Substitutions in an antibody Fv modelled against ParE

The target was the plasmid stabilization system protein ParE from an unclassified Parabacteroides.

Target sequence: MARRIVWTQNANLTLKDTLLYFRKRNGNNKYSRQLYDKFNEILLLVAQSPTIGGQTEIDNVRYIIPHPDYMIFYQYDTRKITVLTLWDCRQDPNRLKTKNS

Starting Fv, numbered sequentially along each chain: VH: DVQLQESGPSLVKPSQTLSLTCSVTGDSISYGFWSWIRKFPGNRLEYMGYVFPLGIYYYNPSLKSRISITRDTSKNQYYLDLNSVTTEDTATYYCANLSRDYWGQGTLVTVSA VL: DIVLTQSPATLSVTPGNSVSLSCRASQSVLKALHWYQQKSHESPRLLIKYADELESGIPSRFRGRGRGTRFRLSINSVETEDFGMYFCQQFLLQYYTFGGGTKLEIK

In silico complex, binder last:
Amino acid sequence: MARRIVWTQNANLTLKDTLLYFRKRNGNNKYSRQLYDKFNEILLLVAQSPTIGGQTEIDNVRYIIPHPDYMIFYQYDTRKITVLTLWDCRQDPNRLKTKNS
Amino acid sequence: DVQLQESGPSLVKPSQTLSLTCSVTGDSISYGFWSWIRKFPGNRLEYMGYVFPLGIYYYNPSLKSRISITRDTSKNQYYLDLNSVTTEDTATYYCANLSRDYWGQGTLVTVSA
Amino acid sequence: DIVLTQSPATLSVTPGNSVSLSCRASQSVLKALHWYQQKSHESPRLLIKYADELESGIPSRFRGRGRGTRFRLSINSVETEDFGMYFCQQFLLQYYTFGGGTKLEIK
Repeated sequence: MARRIVWTQNANLTLKDTLLYFRKRNGNNKYSRQLYDKFNEILLLVAQSPTIGGQTEIDNVRYIIPHPDYMIFYQYDTRKITVLTLWDCRQDPNRLKTKNS
Repeated sequence: DVQLQESGPSLVKPSQTLSLTCSVTGDSISYGFWSWIRKFPGNRLEYMGYVFPLGIYYYNPSLKSRISITRDTSKNQYYLDLNSVTTEDTATYYCANLSRDYWGQGTLVTVSA
Repeated sequence: DIVLTQSPATLSVTPGNSVSLSCRASQSVLKALHWYQQKSHESPRLLIKYADELESGIPSRFRGRGRGTRFRLSINSVETEDFGMYFCQQFLLQYYTFGGGTKLEIK
């Protein structure tokens, strides 16, 4: 049975902001749709086998790198994958701790 | 104009530790993922691993008991340590940032008695 | 994990002819399959990203296709500058793997 994928409010806002940035920069939705599709396809794989993500300092929090410039941090249980944050890898990593709070 | 430069010994004896440095200019290693890759004499490439801040890293499972990748952001350098080397570890070693297609020029390390 | 198997190991070709190189993944990598070229005494360089997207500055005679577990790199009308090693590389989740390579050499 596949786990459902749930985005926290904060992660969903970050996703929307990211996709909107590329829509405005490019003047169309093409890249934003491709990026979203890449994230979704990879999260579906994670939902089947959540331990394929990398470990973090927090036991039930893992990460994937669905795109060279982005990390997704998530939690999981038997029923769901919870996306905690979408992170642009070009940002100061110390800000990641702040945004997760 | 970003440059990556590998440095370290070109000859290492079996059972010793191979230690290499990547010096980065034109960009900061405080951001992104910084990798080591090696090319064997038969032209096969092997991805060895990466380092990222906050304790995030990846090591190839075939190497994970022998490999360590660390960094010093004050020097803008990152490092490879490969323990207990054998002649099978003879290769050209590259440092790289694959998301930017940044590569060093590579350094040949020979493991020989 | 993911093992990439490239074939043939060596491909001899006369310049002007076209070739096709194969890469097979042990499990689906979707379209997260990339092609690198490495000429003698040079570092690898990216040719094709995401199976079929030509990298900026790469000649249009290079073309990639595929998804899932089967991928091909085609070179239409091989030029003398094209000889060297070709690697497929996957980055699906959190780590990279390379295929064993195909050596393209003059016949």

All structures and outcomes described here were computed, and none was measured experimentally.

The binder with heavy-chain R100D was predicted to underperform the starting design, which served as the incumbent. Arg100, in CDR-H3, lay close to target Arg90, so an aspartate might have been expected to turn repulsion into attraction. Instead the variant could not be placed reliably on the target. The charge pairing alone was evidently a poor guide, and the contacts did not explain the loss.

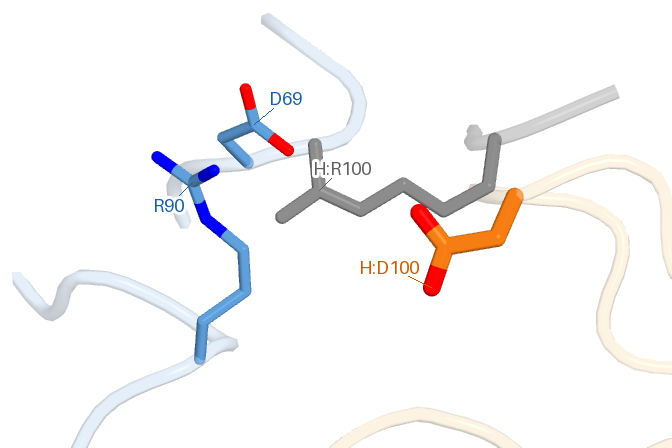
Heavy-chain R100D beside target Asp69 and Arg90, with the old side chain in gray, the new one in orange and target residues in blue. Each close-up shows one of several predicted models, with close polar atoms joined by dashes; the discussion ignores those that don't recur across predictions.

Heavy-chain F33N/F52L made predicted binding weaker. Phe33 in CDR-H1 had rested against target Ile65, Met71 and Cys89, and Phe52 in CDR-H2 also leaned on Met71. The variant had no dependable binding mode. Removing both rings, one for a polar amide, probably left this hydrophobic patch poorly covered, although the damage could not be divided between the substitutions.

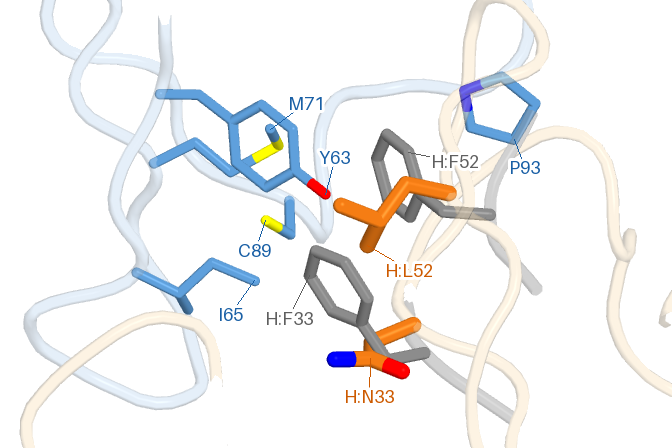
Heavy-chain F33N/F52L with target Tyr63, Ile65, Met71, Cys89 and Pro93.

There was reason to expect that light-chain L92S would weaken binding. Leu92, in CDR-L3, had lain against Ile42 and Leu45 on a target helix, and with serine the complex became uncertain. Since this was the only substitution, the position itself mattered, presumably because a small hydroxyl-bearing side chain offers little to aliphatic neighbours.

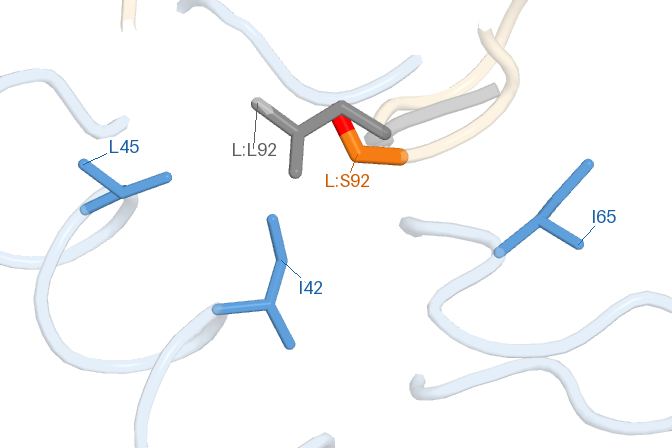
Light-chain L92S with target Ile42, Leu45 and Ile65.

For the variant combining heavy-chain P53A with light-chain L92W, the computed result was a loss relative to the incumbent. Heavy-chain Pro53 had met target Pro93, while light-chain Leu92 had covered target Ile42 and Leu45. No trustworthy arrangement emerged. Tryptophan may have been too bulky, or alanine may have loosened CDR-H2, and either could have sufficed.

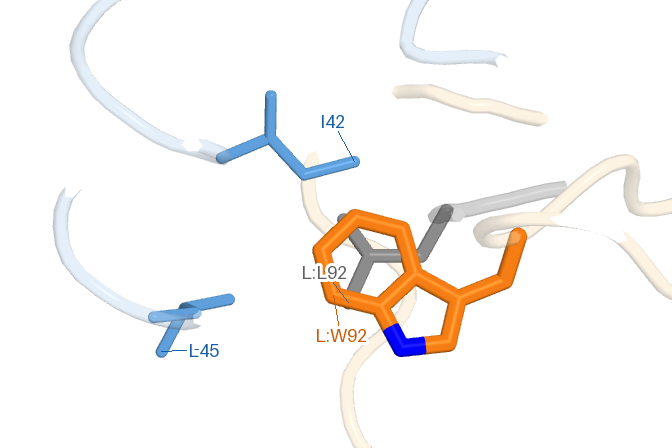
Light-chain L92W with target Ile42 and Leu45.

Light-chain L92I appeared to be neutral in the predictions. Isoleucine kept the contact with target Ile42 but gave up Leu45. Nearby, light-chain Leu93 left target Ile64, and light-chain Gln94 traded its hydrogen bond to the target Gly54 backbone for packing against Gly54 and Tyr63. Set beside serine, this suggested that nonpolar character at position 92 mattered more than exact shape. Leucine was retained.

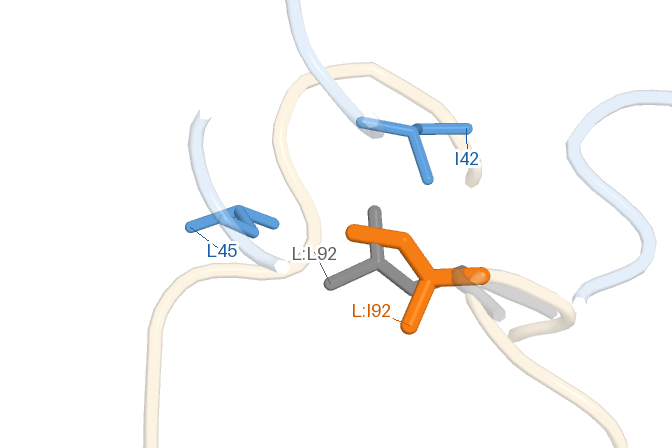
Light-chain L92I with target Ile42 and Leu45.

The binder carrying heavy-chain Y31H and light-chain Q94L fell behind the incumbent in modelled binding. Heavy-chain Tyr31 had lain along target Gln91, Asp92 and Pro93, and light-chain Gln94 had hydrogen bonded to the backbone of target Ile52 and Gly54. The variant's position on the target was unresolved. Histidine offers a smaller ring and leucine cannot make those hydrogen bonds, but neither effect was isolated.

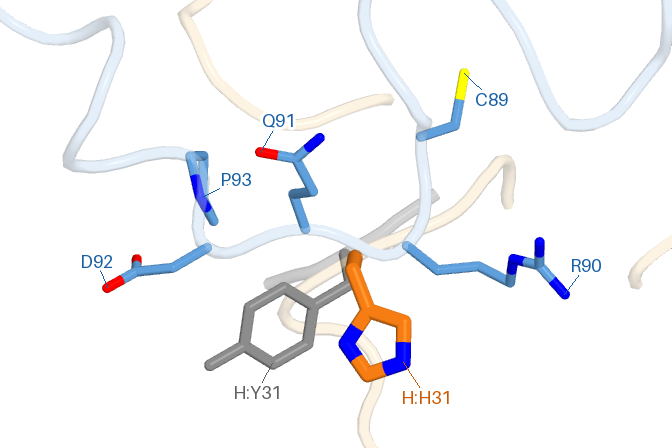
Heavy-chain Y31H beside the target stretch from Cys89 to Pro93.

The binder with heavy-chain Y50L/F52L was also predicted to underperform the incumbent. Tyr50 had hydrogen bonded to target Tyr63, and Phe52 had touched target Met71. With leucines at both positions, no convincing complex formed. The missing hydroxyl and the reduced aromatic surface of CDR-H2 were both plausible causes, and F52L again could not be judged separately.

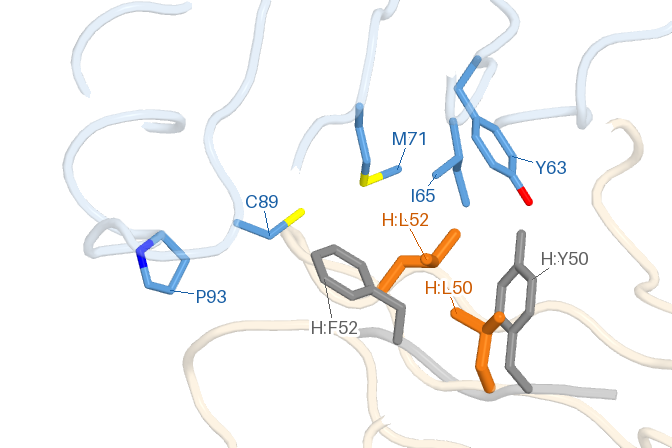
Heavy-chain Y50L/F52L with target Tyr63, Ile65, Met71, Cys89 and Pro93.

Heavy-chain I56F/R100W weakened computed binding. Ile56, in CDR-H2, had fitted against target Tyr63, Met71 and Phe73, while Arg100 had faced target Arg90. The variant gave no reliable geometry to inspect. A rigid ring might have crowded the site at position 56, but this was also another loss in which Arg100 had been replaced, so removing the like-charge pairing had again brought no evident benefit.

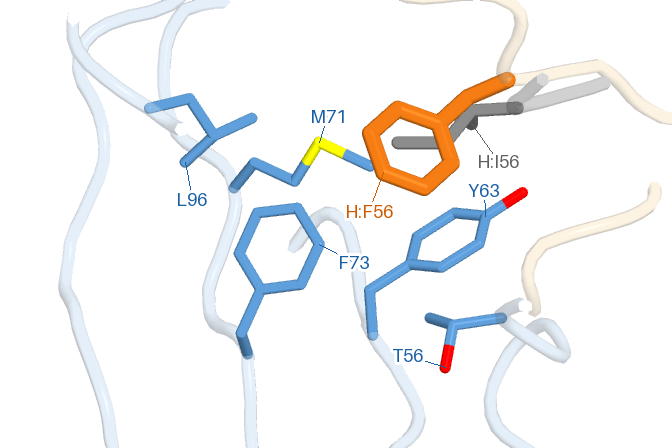
Heavy-chain I56F with target Tyr63, Met71, Phe73 and Leu96.

Heavy-chain F52M was expected to make binding neither stronger nor weaker. Methionine reached target Met71 much as phenylalanine had. Heavy-chain Phe33 lost touch with Met71 and heavy-chain Leu54 with target Pro93, while light-chain Leu93 picked up target Ile42. An aromatic ring therefore seemed dispensable at position 52 when a long nonpolar side chain took its place. The incumbent stayed, with its phenylalanine.

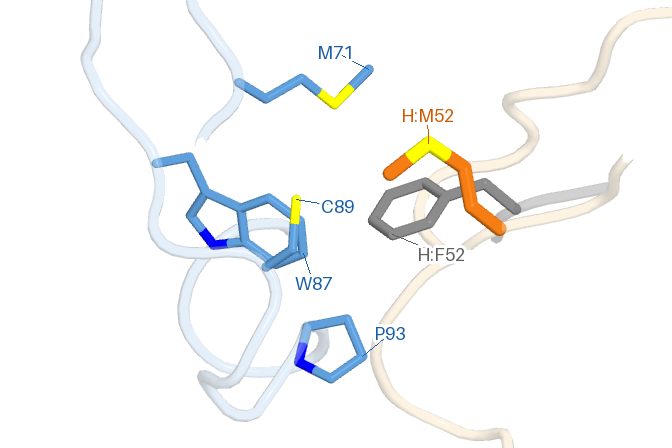
Heavy-chain F52M with target Met71, Trp87, Cys89 and Pro93.

When heavy-chain F52G was paired with light-chain L30D, the predicted result was a loss against the incumbent. Heavy-chain Phe52 had contacted target Met71, and light-chain Leu30, in CDR-L1, had lain against target Glu41. The docking became uncertain. Both substitutions were chemically suspect, since glycine leaves no side chain to meet the methionine and aspartate would bring a negative charge up to the glutamate.

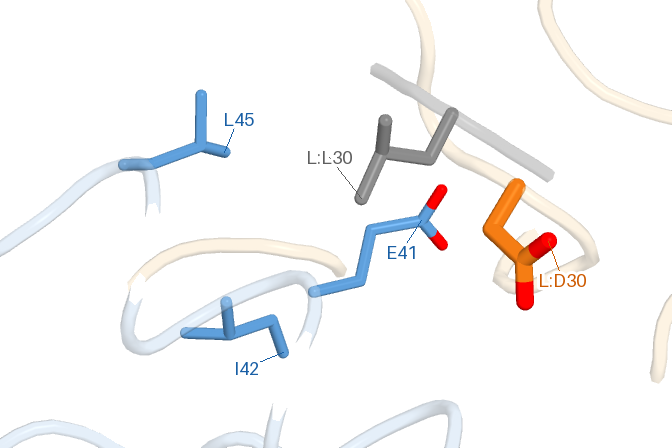
Light-chain L30D with target Glu41, Ile42 and Leu45.

Heavy-chain S99A together with light-chain Q94G appeared to compromise modelled binding. Heavy-chain Ser99 had touched target Pro68, and light-chain Gln94 had bonded to the backbone of target Ile52 and Gly54. The variant did not settle into a credible complex. Glycine would remove those hydrogen bonds and supply no packing in return, which seemed the likelier problem, though the alanine could not be cleared.

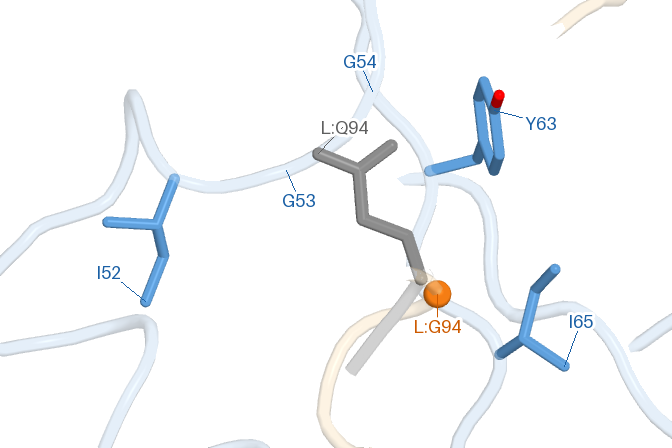
Light-chain Q94G with target Ile52, Gly53, Gly54, Tyr63 and Ile65.

The binder carrying heavy-chain I56M and light-chain L92P roughly matched the incumbent in predicted binding. Heavy-chain Met56 kept target Tyr63 and Phe73 but missed Met71, and light-chain Pro92 kept target Ile42 but missed Leu45. Light-chain Leu93 lost its packing against target Ile64 and its backbone hydrogen bond with Ile65, and light-chain Gln94 lost its bond to target Gly54. A new salt bridge between light-chain Glu53 and target Lys38 may have compensated. Both positions seemed to tolerate other modestly sized nonpolar residues, but neither substitution was carried forward.

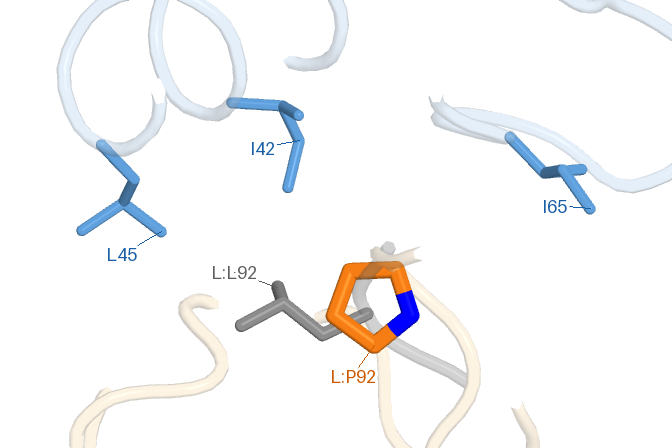
Light-chain L92P with target Ile42, Leu45 and Ile65.

The binder with heavy-chain S99G and light-chain Q94Y was predicted to outbind the incumbent by a wide margin. In place of glutamine's backbone hydrogen bonds, light-chain Tyr94 packed against target Gly53, Gly54, Tyr63 and Ile65. Heavy-chain Gly99 only grazed target Pro68. Some contacts fell away, namely heavy-chain Leu54 with target Pro93, light-chain Phe91 with target Ile65, and light-chain Leu93 with target Ile64.

Glycines leave their backbone exposed, so a flat ring can lie close against them while reaching larger neighbours. That would explain why tyrosine suited a site where the leucine and glycine variants had fared poorly. However, Gly99 could also have helped by freeing CDR-H3, and the gain belonged to the pair. This variant became the incumbent.

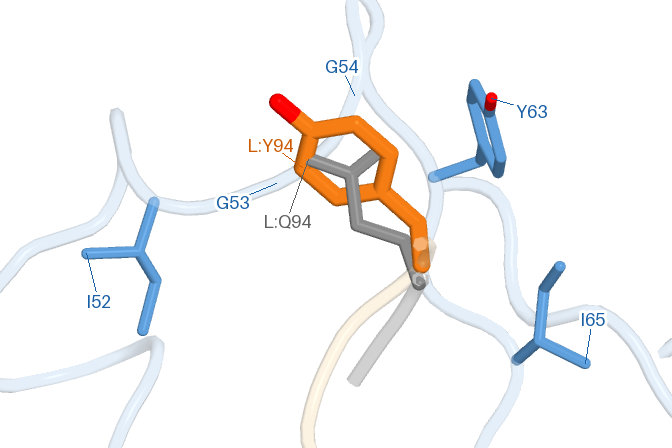
Light-chain Q94Y with target Ile52, Gly53, Gly54, Tyr63 and Ile65.

Light-chain A32R made predicted binding stronger. Ala32, in CDR-L1, had made no persistent contact. Arginine formed a salt bridge with target Glu41, hydrogen bonded to the backbone of target Lys38 and Pro66, and packed against Glu41, Ile42 and Pro66. Its length and charged tip apparently suited a site offering both nonpolar surface and oxygen acceptors. Light-chain Arg67 gave up its own salt bridge to Glu41, and light-chain Leu30 and Leu92 lost target Leu45 and Ile42 respectively. The net gain was attributable to this one substitution, which joined the incumbent.

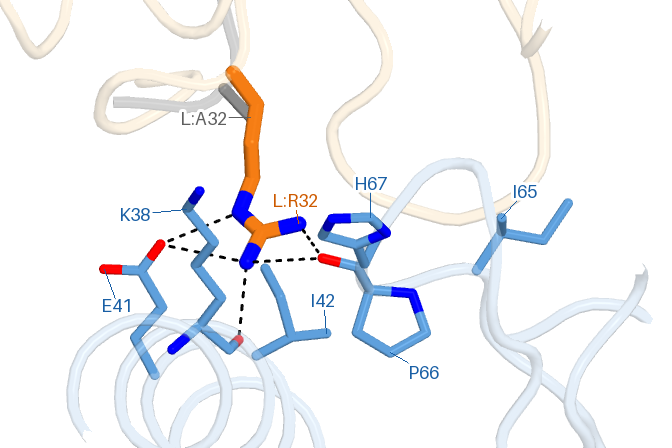
Light-chain A32R with target Lys38, Glu41, Ile42, Ile65, Pro66 and His67.

There was reason to expect weaker binding from light-chain L93M/Y94N. Met93 preserved leucine's contact with target Ile52 and its backbone hydrogen bond with Ile65, and added Ile42 and Ile64. Asn94, however, kept only target Tyr63, abandoning Gly53, Gly54 and Ile65. New packing elsewhere, of heavy-chain Arg100 on target Arg90 and of light-chain Leu30 and Phe91 on target Leu45 and Ile65 respectively, did not rescue the variant. The pattern pointed to the missing tyrosine ring without proving it, and the incumbent stood.

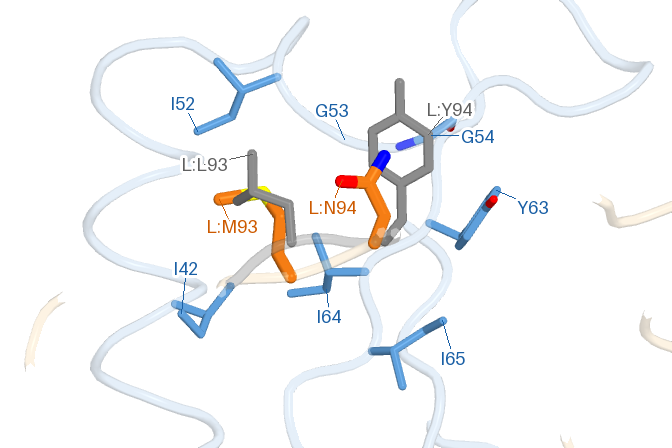
Light-chain L93M/Y94N with target Ile42, Ile52, Gly53, Gly54, Tyr63, Ile64 and Ile65.

For light-chain L30F/F91Y, the computed result was a gain over the incumbent. Where Leu30 had met target Glu41, Phe30 spread across Glu41, Ile42 and Leu45. Phe91 had only brushed target Ile65, and Tyr91 lay against Pro68. Light-chain Leu92 regained target Ile42, while light-chain Arg32 lost its packing on target Pro66 and heavy-chain Tyr31 lost target Arg90. Broader coverage of the helix by Phe30 was a reasonable explanation, though Tyr91 may have shared the credit. Both substitutions were kept.

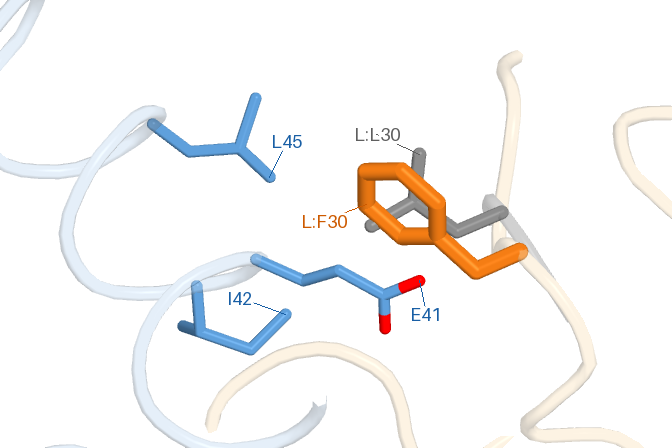
Light-chain L30F with target Glu41, Ile42 and Leu45.

This variant was the best overall, carrying heavy-chain S99G and light-chain L30F/A32R/F91Y/Q94Y. It was predicted to bind far better than the starting design, with a confidently modelled interface.

Final sequence: VH: DVQLQESGPSLVKPSQTLSLTCSVTGDSISYGFWSWIRKFPGNRLEYMGYVFPLGIYYYNPSLKSRISITRDTSKNQYYLDLNSVTTEDTATYYCANLGRDYWGQGTLVTVSA VL: DIVLTQSPATLSVTPGNSVSLSCRASQSVFKRLHWYQQKSHESPRLLIKYADELESGIPSRFRGRGRGTRFRLSINSVETEDFGMYFCQQYLLYYYTFGGGTKLEIK

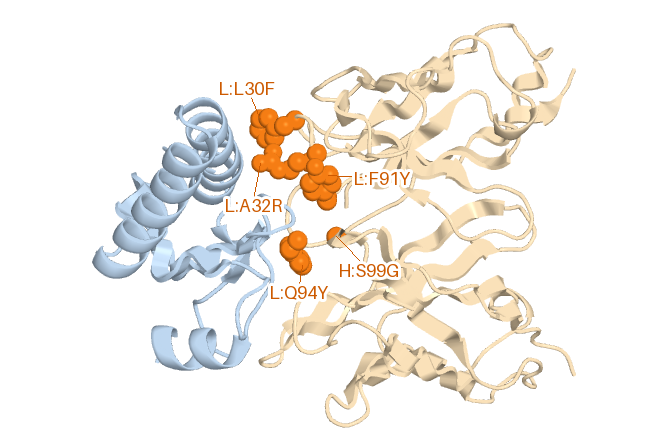
The whole final complex, with the target in pale blue, the binder in pale orange and side chains that differ from the start as orange spheres.

The predictions favored a light chain that covered the target helix at Glu41, Ile42 and Leu45, using an aromatic at position 30, arginine at 32 and a modestly sized nonpolar residue at 92. They also favored light-chain Tyr94 against target Gly53, Gly54, Tyr63 and Ile65, in company with heavy-chain Gly99. Light-chain Leu93 supplied a backbone hydrogen bond to target Ile65, while light-chain Tyr91 and Tyr50 met target Pro68 and Lys38.

On the heavy chain, they favored keeping the hydrophobic cover over target Ile65, Met71, Phe73 and Cys89, with Phe33, phenylalanine or methionine at 52, and isoleucine or perhaps methionine at 56. Heavy-chain Tyr50 held its hydrogen bond to target Tyr63, and Tyr31, Pro53 and Leu54 covered the target region from Gln91 to Lys97.

The clearest substitutions to avoid were serine at light-chain 92 and aspartate at heavy-chain 100, each unfavorable alone. On the weaker evidence of paired substitutions, the predictions also disfavored acid at light-chain 30, smaller side chains at light-chain 94, bulky rings at light-chain 92 or heavy-chain 56, and replacing the heavy-chain aromatics with small or polar residues.